Side-chain changes in an antibody Fv against a Bacteroidota ribonuclease P protein

The target, the ribonuclease P protein component: MSVLKYTFPKEERLKSRKKLQELFSSGKRIYAGPLKLLYVSEPAQAGFVKCGVGANGRYFKKAVDRNRIKRLLREAYRLQQHSLKEHALKQSTNLSVFLLFTGKELPDYGSIYESVEIALQKLLKQLNEVAV

The starting Fv: VH: QVQLVQSGAEVKKPGASVKVSCKASGYTSNKGMINWMRQAPGQGLEWMGWIHLGFGKTTYADKFQGRVTFTLDTSISTAYMELSRLRSDDTAVYYCARGDLELGGNAFAYWGQGTLVTVSS VL: DVVMTQSPLSLPVTLGQPASISCRSSQSLVNIYGLNRLHWYLQKPGQSPQLLIYLASYRYSGVPDRFSGSGSGTDFTLKISRVEAEDVGVYYCMQNLQDPVTFGQGTKLEIK

The two are predicted to dock like this:
């Protein structure tokens, strides 16, 4: 049974400065090609995922390029998010996730989509192993 | 399918402690939460807190902070609730409950049968 | 803390007639996915509570289809289309959007 929608509104986006600082200082890391996924998880009744995206400013000086990368990441995440949301809801877990593109060249959507897919699969595998 | 079986009724004096067990049987999982509630005679349900089976972390309602402790013994699939410095107004039926892992929302689909704790002089 | 207010607190009903119970929360129960974190339970005499409706409107497995839930945000309703003898007991709404988890006061349904 699925109660989830294929939306990624701003309420689901990771904006908390405190949580972002936690992610970058001590969050767990997953790598999928040019994509770095950072996350923290914690128990909660409500169980939800908040996801942020970014591009490395060292490699992309133009804002238009960084914004394009962010849009690709958001769309790829939006289309592949359901298994992660189901995990959070069913396991009573709040997840804070950040998808960082670390490649040096502008990606196409297909390559971003595949990288997000692999990163989320690896994340789900790690999350399912924590209960041991 | 999933059953939560609680320990038997207890009679305690004021100032004592009580430890209620909640054993999962049938289908068991090390995921999700065990929530603890109580219900005084003739009264409604009151949430006491939860313990997360994967993380091992606990949260207690403010009213019980400092008097209640939740623990787990995963080797026997059992959660425990210990309430100390008992008062007569702690007389209640104590329940453990958990969600159905096939559902979202963590609604309490499975409840223990309840444990009556009577605190009297 | 989210305050849950049920009405009525006592509900005498003629066998076979409909029944309706209201639950209001002091703040919205909608989570970031648009799901209402509001659940309904029945506690039959001498028994533990049992889940009837989860996420405002979804019937739990094994619950007869004469039970239905509706509402969103802060106002929720449980309906029984035709009350049967086994429906006697105390009905509770519960929110688990945020800690502390809170229950309504209960609605005692009796056959008159």
């Amino acid at each position: 049974m699925s109660v989830l929608k294929y939306t990624f509104p701003k309420e689901e986006r990771l904006k908390s400065r405190k949580k972002l600082q936690e992610l970058f200082s001590s969050g767990k890391r997953i790598y999928a090609g040019p994509l770095k996924l950072l996350y923290v998880s914690e128990p909660a009744q409500a169980g939800f995922v908040k996801c942020g995206v970014g591009a490395n400013g060292r490699y992309f000086k133009k804002a238009v390029d960084r914004n394009r990368i962010k849009r690709l990441l958001r769309e790829a995440y939006r289309l592949q998010q359901h298994s992660l949301k189901e995990h959070a809801l069913k396991q009573s877990t709040n997840l804070s996730v950040f998808l960082l593109f670390t490649g040096k060249e502008l990606p196409d959507y297909g390559s971003i989509y595949e990288s997000v897919e692999i990163a989320l699969q690896k994340l789900l595998k790690q999350l399912n192993e924590v209960a041991v | 399918q999933v059953q939560l079986v609680q320990s038997g009724a207890e009679v305690k004096k004021p100032g004592a402690s009580v430890k209620v067990s909640c054993k999962a049987s049938g289908y068991t999982s090390n995921k999700g939460m065990i929530n603890w509630m109580r219900q005084a005679p003739g009264q409604g349900l009151e949430w006491m807190g939860w313990i997360h089976l994967g993380f091992g972390k606990t949260t207690y309602a403010d009213k019980f902070q400092g008097r209640v402790t939740f623990t787990l013994d995963t080797s026997i699939s059992t959660a425990y609730m210990e309430l100390s410095r008992l008062r007569s107004d702690d007389t209640a039926v104590y329940y453990c409950a958990r969600g159905d892992l096939e559902l979202g929302g963590n609604a309490f689909a499975y409840w223990g049968q309840g444990t009556l704790v009577t605190v009297s002089s | 803390d989210v305050v849950m207010t049920q009405s009525p607190l006592s509900l005498p009903v003629t066998l076979g007639q409909p029944a309706s119970i209201s639950c209001r929360s002091s703040q919205s129960l909608v989570n970031i996915y648009g799901l209402n974190r509001l659940h309904w339970y029945l506690q039959k005499p001498g028994q533990s509570p049992q889940l009837l409706i989860y996420l405002a409107s979804y019937r739990y497995s094994g619950v007869p289809d004469r039970f239905s839930g509706s509402g969103s945000g802060t106002d929720f309703t449980l309906k029984i289309s035709r009350v049967e003898a086994e429906d006697v007991g105390v009905y509770y709404c519960m929110q688990n959007l945020q800690d502390p988890v809170t229950f309504g006061q209960g609605t005692k349904l009796e056959i008159k």

The site includes the target's strand and loop residues from S41 to V49, a helix and its continuation from K85 to T93, and V3, L4 and E12 near the amino terminus. Binder residues are marked VH or VL and numbered sequentially along each chain; unmarked residues belong to the target. All structures and outcomes here come from computation, with no affinity measured. Each candidate is built on the reference, the best design so far, and compared with it.

What does VH H52I do to the starting design? It is predicted to weaken binding greatly. The histidine, in CDR-H2, rests on P43 and hydrogen-bonds to the backbone of Q91 and S92. An isoleucine side chain cannot make those bonds, a plausible cause, although the candidate cannot be placed reliably on the target.

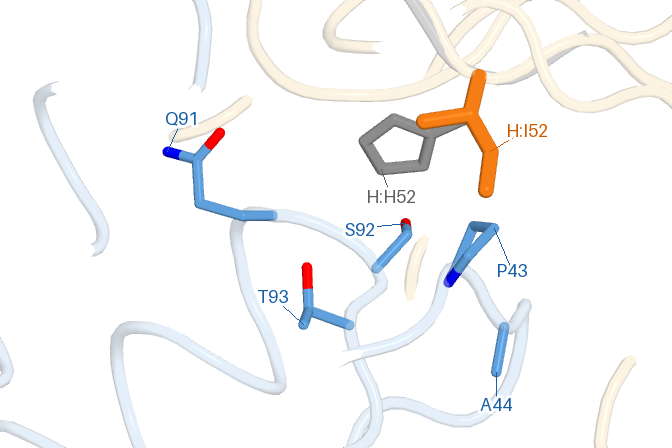
VH H52I is laid onto the reference pose near P43, Q91 and S92, with the old side chain gray, the new one orange and target residues blue. The close-ups each come from a single predicted structure, whose polar contacts are dashed; the text goes by what most predictions agree on, which may be fewer bonds.

How does VL N31V fare? Predicted binding falls sharply. This CDR-L1 asparagine only grazes L89, and the valine's placement is uncertain, so the contacts do not explain the loss.

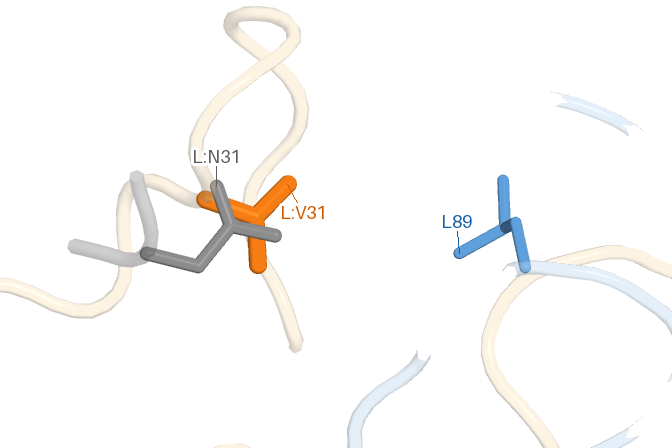
VL N31V is shown beside L89.

What follows from pairing VH N35S with VL D99L? Much weaker binding is expected. The CDR-H1 asparagine hydrogen-bonds to Q45, which the CDR-L3 aspartate just brushes. Serine may be too short to keep that bond, but there is no dependable model of this complex, and either change could be responsible.

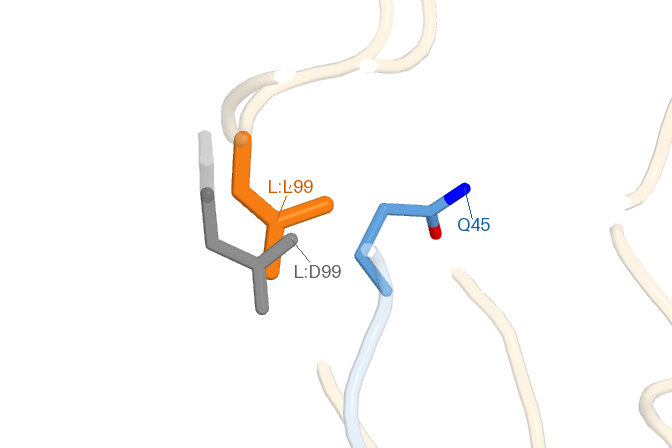
VL D99L is shown beside Q45.

What about VH F55H together with VH N106G? The pair is predicted to weaken binding. In CDR-H2, histidine keeps the phenylalanine's contacts with S41, E42 and P43 but loses T93. In CDR-H3, glycine gives up hydrogen bonds to Q45 and S92. Both losses could contribute.

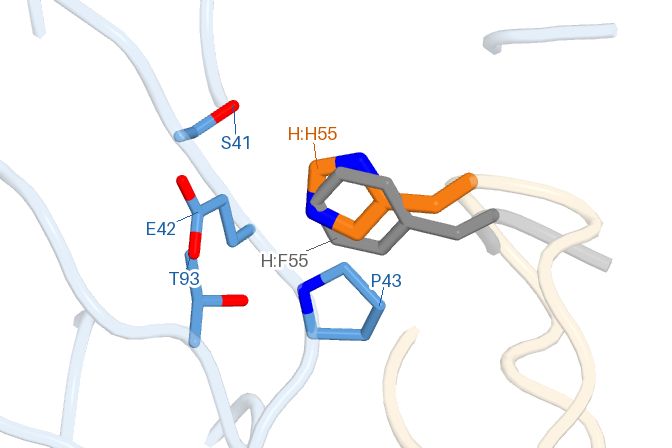
VH F55H appears with S41, E42, P43 and T93.

How does a candidate with VH M33L and VH G56R compare? It is predicted to strengthen binding and becomes the reference. The CDR-H1 methionine touches P43, A44, Q45 and S92, whereas leucine keeps only Q45 and S92. Neither residue at VH position 56 makes lasting contact, and VH N106 loses its hydrogen bond to Q45. These contacts leave the gain unexplained, and both changes carry forward.

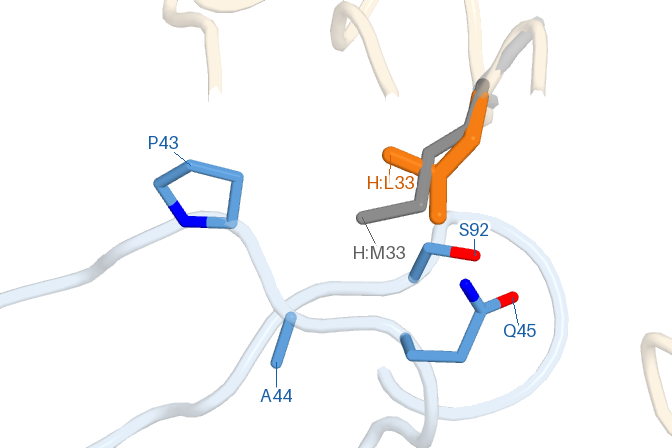
VH M33L appears with P43, A44, Q45 and S92.

What happens with VH F55W and VL Y33G? Modelled binding becomes far weaker. The CDR-L1 tyrosine lies against L4, E12, F48 and K85 and hydrogen-bonds to the V49 backbone; glycine offers only a backbone hydrogen bond to E12. Tryptophan retains just P43 from the phenylalanine's patch, and VH H52 loses its bonds to Q91 and S92. The damage spans both chains, so it cannot be assigned to one change.

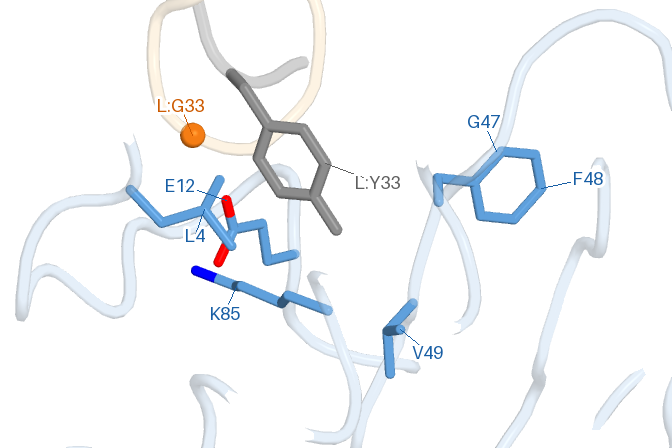
VL Y33G is drawn among L4, E12, F48, V49 and K85.

Where do VH L101P and VH N106G leave the design? Predicted binding is about the same, and the reference stands. Proline, like leucine, merely skims K90. In this reference VH N106 has only faint contact with Q45, L89 and S92, so glycine, which still grazes Q45, may have little to forfeit.

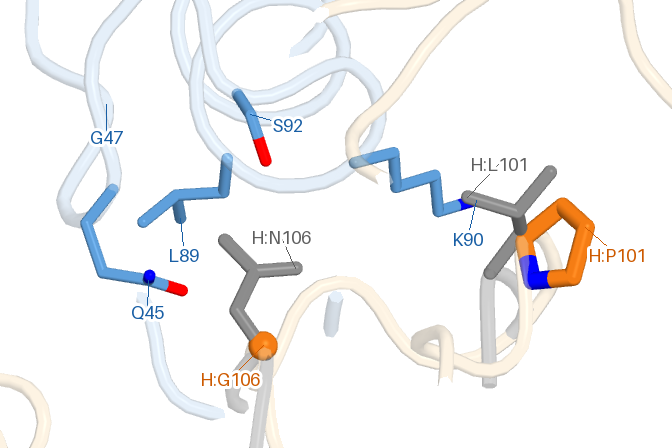
VH N106G and VH L101P are shown near Q45, L89, K90 and S92.

What is the effect of VL R37F? Stronger binding is predicted, making this the new reference. The CDR-L1 arginine, which bonded to the target backbone in the starting design, by now simply rests on A46, as does phenylalanine. Elsewhere, VH K31 gains packing and a hydrogen bond with N128, and VH N106 regains its bond to Q45, while VH N30 leaves A131. An uncharged ring may suit the nonpolar alanine better and let neighboring loops settle.

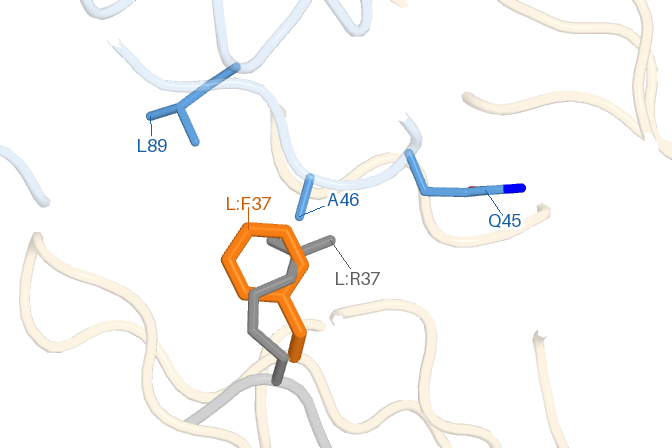
VL R37F appears with Q45, A46 and L89.

How do VH W50L and VL I32R perform together? They are predicted to weaken binding severely. The CDR-H2 tryptophan spans P43 and Q45, while leucine reaches only Q45. In CDR-L1, arginine keeps the isoleucine's contact with F48, loses E12 and brings a positive charge close to the target's K50. The bond from VH K31 to N128 also disappears. Reduced packing and charge repulsion are both plausible causes.

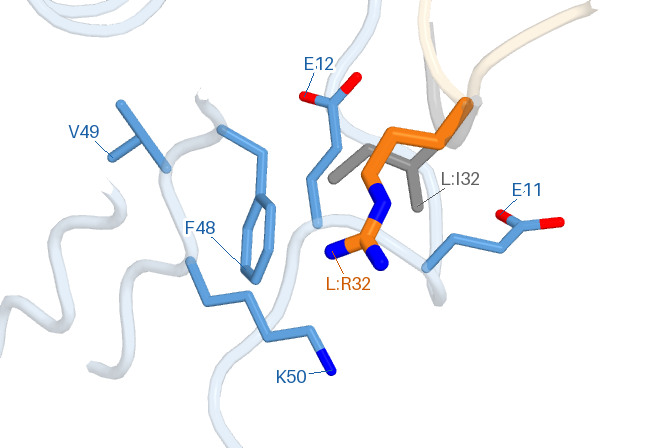
VL I32R is drawn near the target's E12, F48 and K50.

What comes of VH F55M with VH L101I? Binding is expected to weaken. Methionine touches the same S41, E42, P43 and T93 patch, and isoleucine remains at the fringe of K90 and Q91, but VL N96 loses a hydrogen bond to Q45. A flexible chain may cover the patch less well than a flat ring, though the pairing leaves that unsettled.

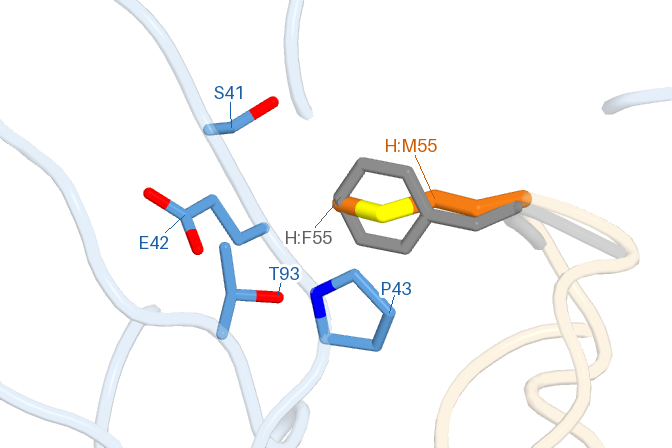
VH F55M is shown against S41, E42, P43 and T93.

What does VH G104L do? This CDR-H3 change is predicted to strengthen binding and joins the reference. Glycine scarcely reaches L89 and K90, whereas leucine packs against both, along with V3 and E86. VH G105 gains a backbone-to-backbone hydrogen bond with L89, VH N106 bonds to S92, and VL F37 meets L89, although VL I32 loses E12. Leucine probably fills vacant space beside the helix and steadies the loop there.

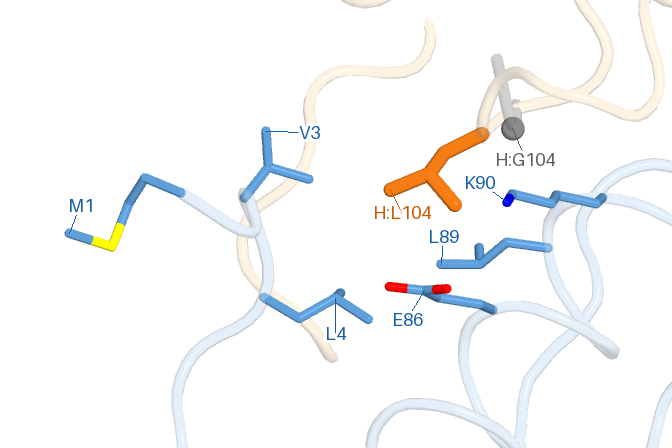
VH G104L appears among V3, E86, L89 and K90.

How does VH W50L fare when paired with VL Y58Q? The prediction is weaker binding. Leucine touches Q45 in place of the tryptophan's P43, and glutamine in CDR-L2 lacks the tyrosine's hold on V3. VH K31 gains a bond to the N128 backbone and VL I32 recovers E12, but these apparently fail to offset the lost aromatic packing.

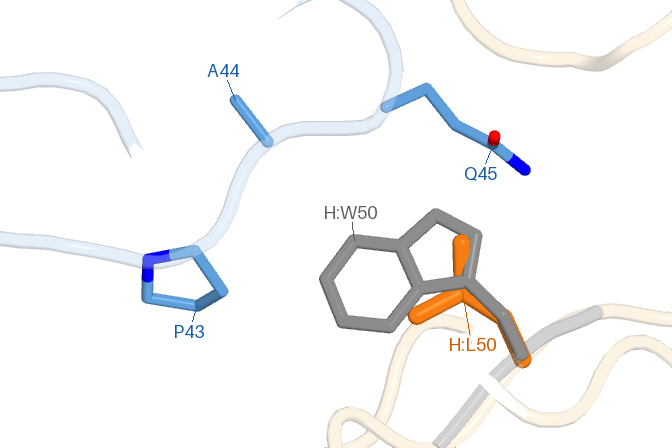
VH W50L is drawn with P43, A44 and Q45.

What results from VL L35F? Computed binding hardly moves, so the change is not kept. The CDR-L1 leucine touches V3, and phenylalanine extends to L4 and L89 as well. The position seems to accommodate a ring without profiting from the extra contact.

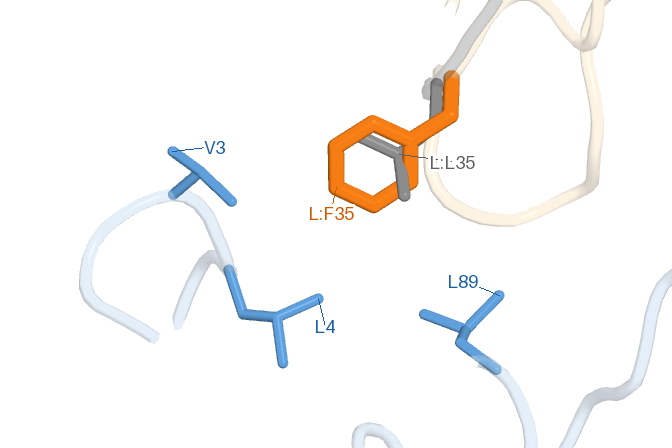
VL L35F is shown with V3, L4 and L89.

How does VH F55Y compare? It leaves predicted binding essentially level, and the reference keeps phenylalanine. Tyrosine preserves the ring's contacts, reaches V130 and hydrogen-bonds to S41, while VH K31 bonds to the N128 backbone. The new hydroxyl's bond may only repay the cost of taking it out of water.

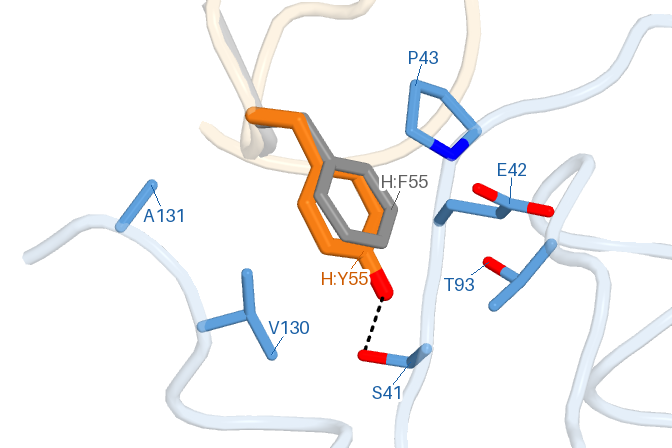
VH F55Y appears with S41, E42, P43, T93 and V130.

What happens with VH L33Y? A large loss of binding is predicted. Leucine sits against Q45 and S92. Tyrosine instead packs against A44 and S92 and hydrogen-bonds to their backbones, and VH K31 gains a bond to the N128 backbone. Despite these additions, the position loses its contact with Q45, suggesting that the bulky ring fits poorly around that glutamine.

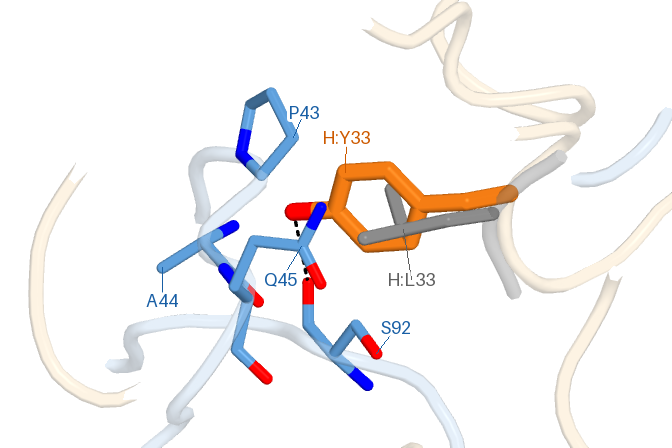
VH L33Y is drawn beside P43, A44, Q45 and S92.

The best design overall carries VH M33L, VH G56R, VH G104L and VL R37F, and is predicted to bind far more strongly than the start. Its sequence is: VH: QVQLVQSGAEVKKPGASVKVSCKASGYTSNKGLINWMRQAPGQGLEWMGWIHLGFRKTTYADKFQGRVTFTLDTSISTAYMELSRLRSDDTAVYYCARGDLELLGNAFAYWGQGTLVTVSS VL: DVVMTQSPLSLPVTLGQPASISCRSSQSLVNIYGLNFLHWYLQKPGQSPQLLIYLASYRYSGVPDRFSGSGSGTDFTLKISRVEAEDVGVYYCMQNLQDPVTFGQGTKLEIK

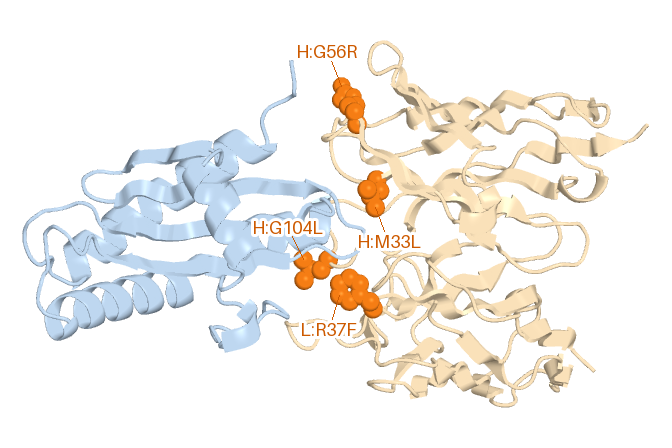
The whole final complex shows the target in pale blue and the binder in pale orange, with side chains that differ from the start as orange spheres.

The predictions favor a binder that surrounds Q45 with hydrogen-bonding asparagines at VH positions 35 and 106 and an aliphatic side chain at VH position 33. Around P43 they favor VH W50, phenylalanine or tyrosine at VH position 55, and VH H52, which also bonds to the backbone of Q91 and S92. Near L89 they favor hydrophobic VH L104 and VL F37, with VL N31 retained, VL Y33 reaching across to F48 and VL Y58 covering V3.

They disfavor candidates that shrink these aromatic side chains, bring positive charge near the target's K50, or put tyrosine at VH position 33, though the evidence on size and charge comes mostly from paired changes. Extra contacts or hydrogen bonds alone do not ensure stronger predicted binding.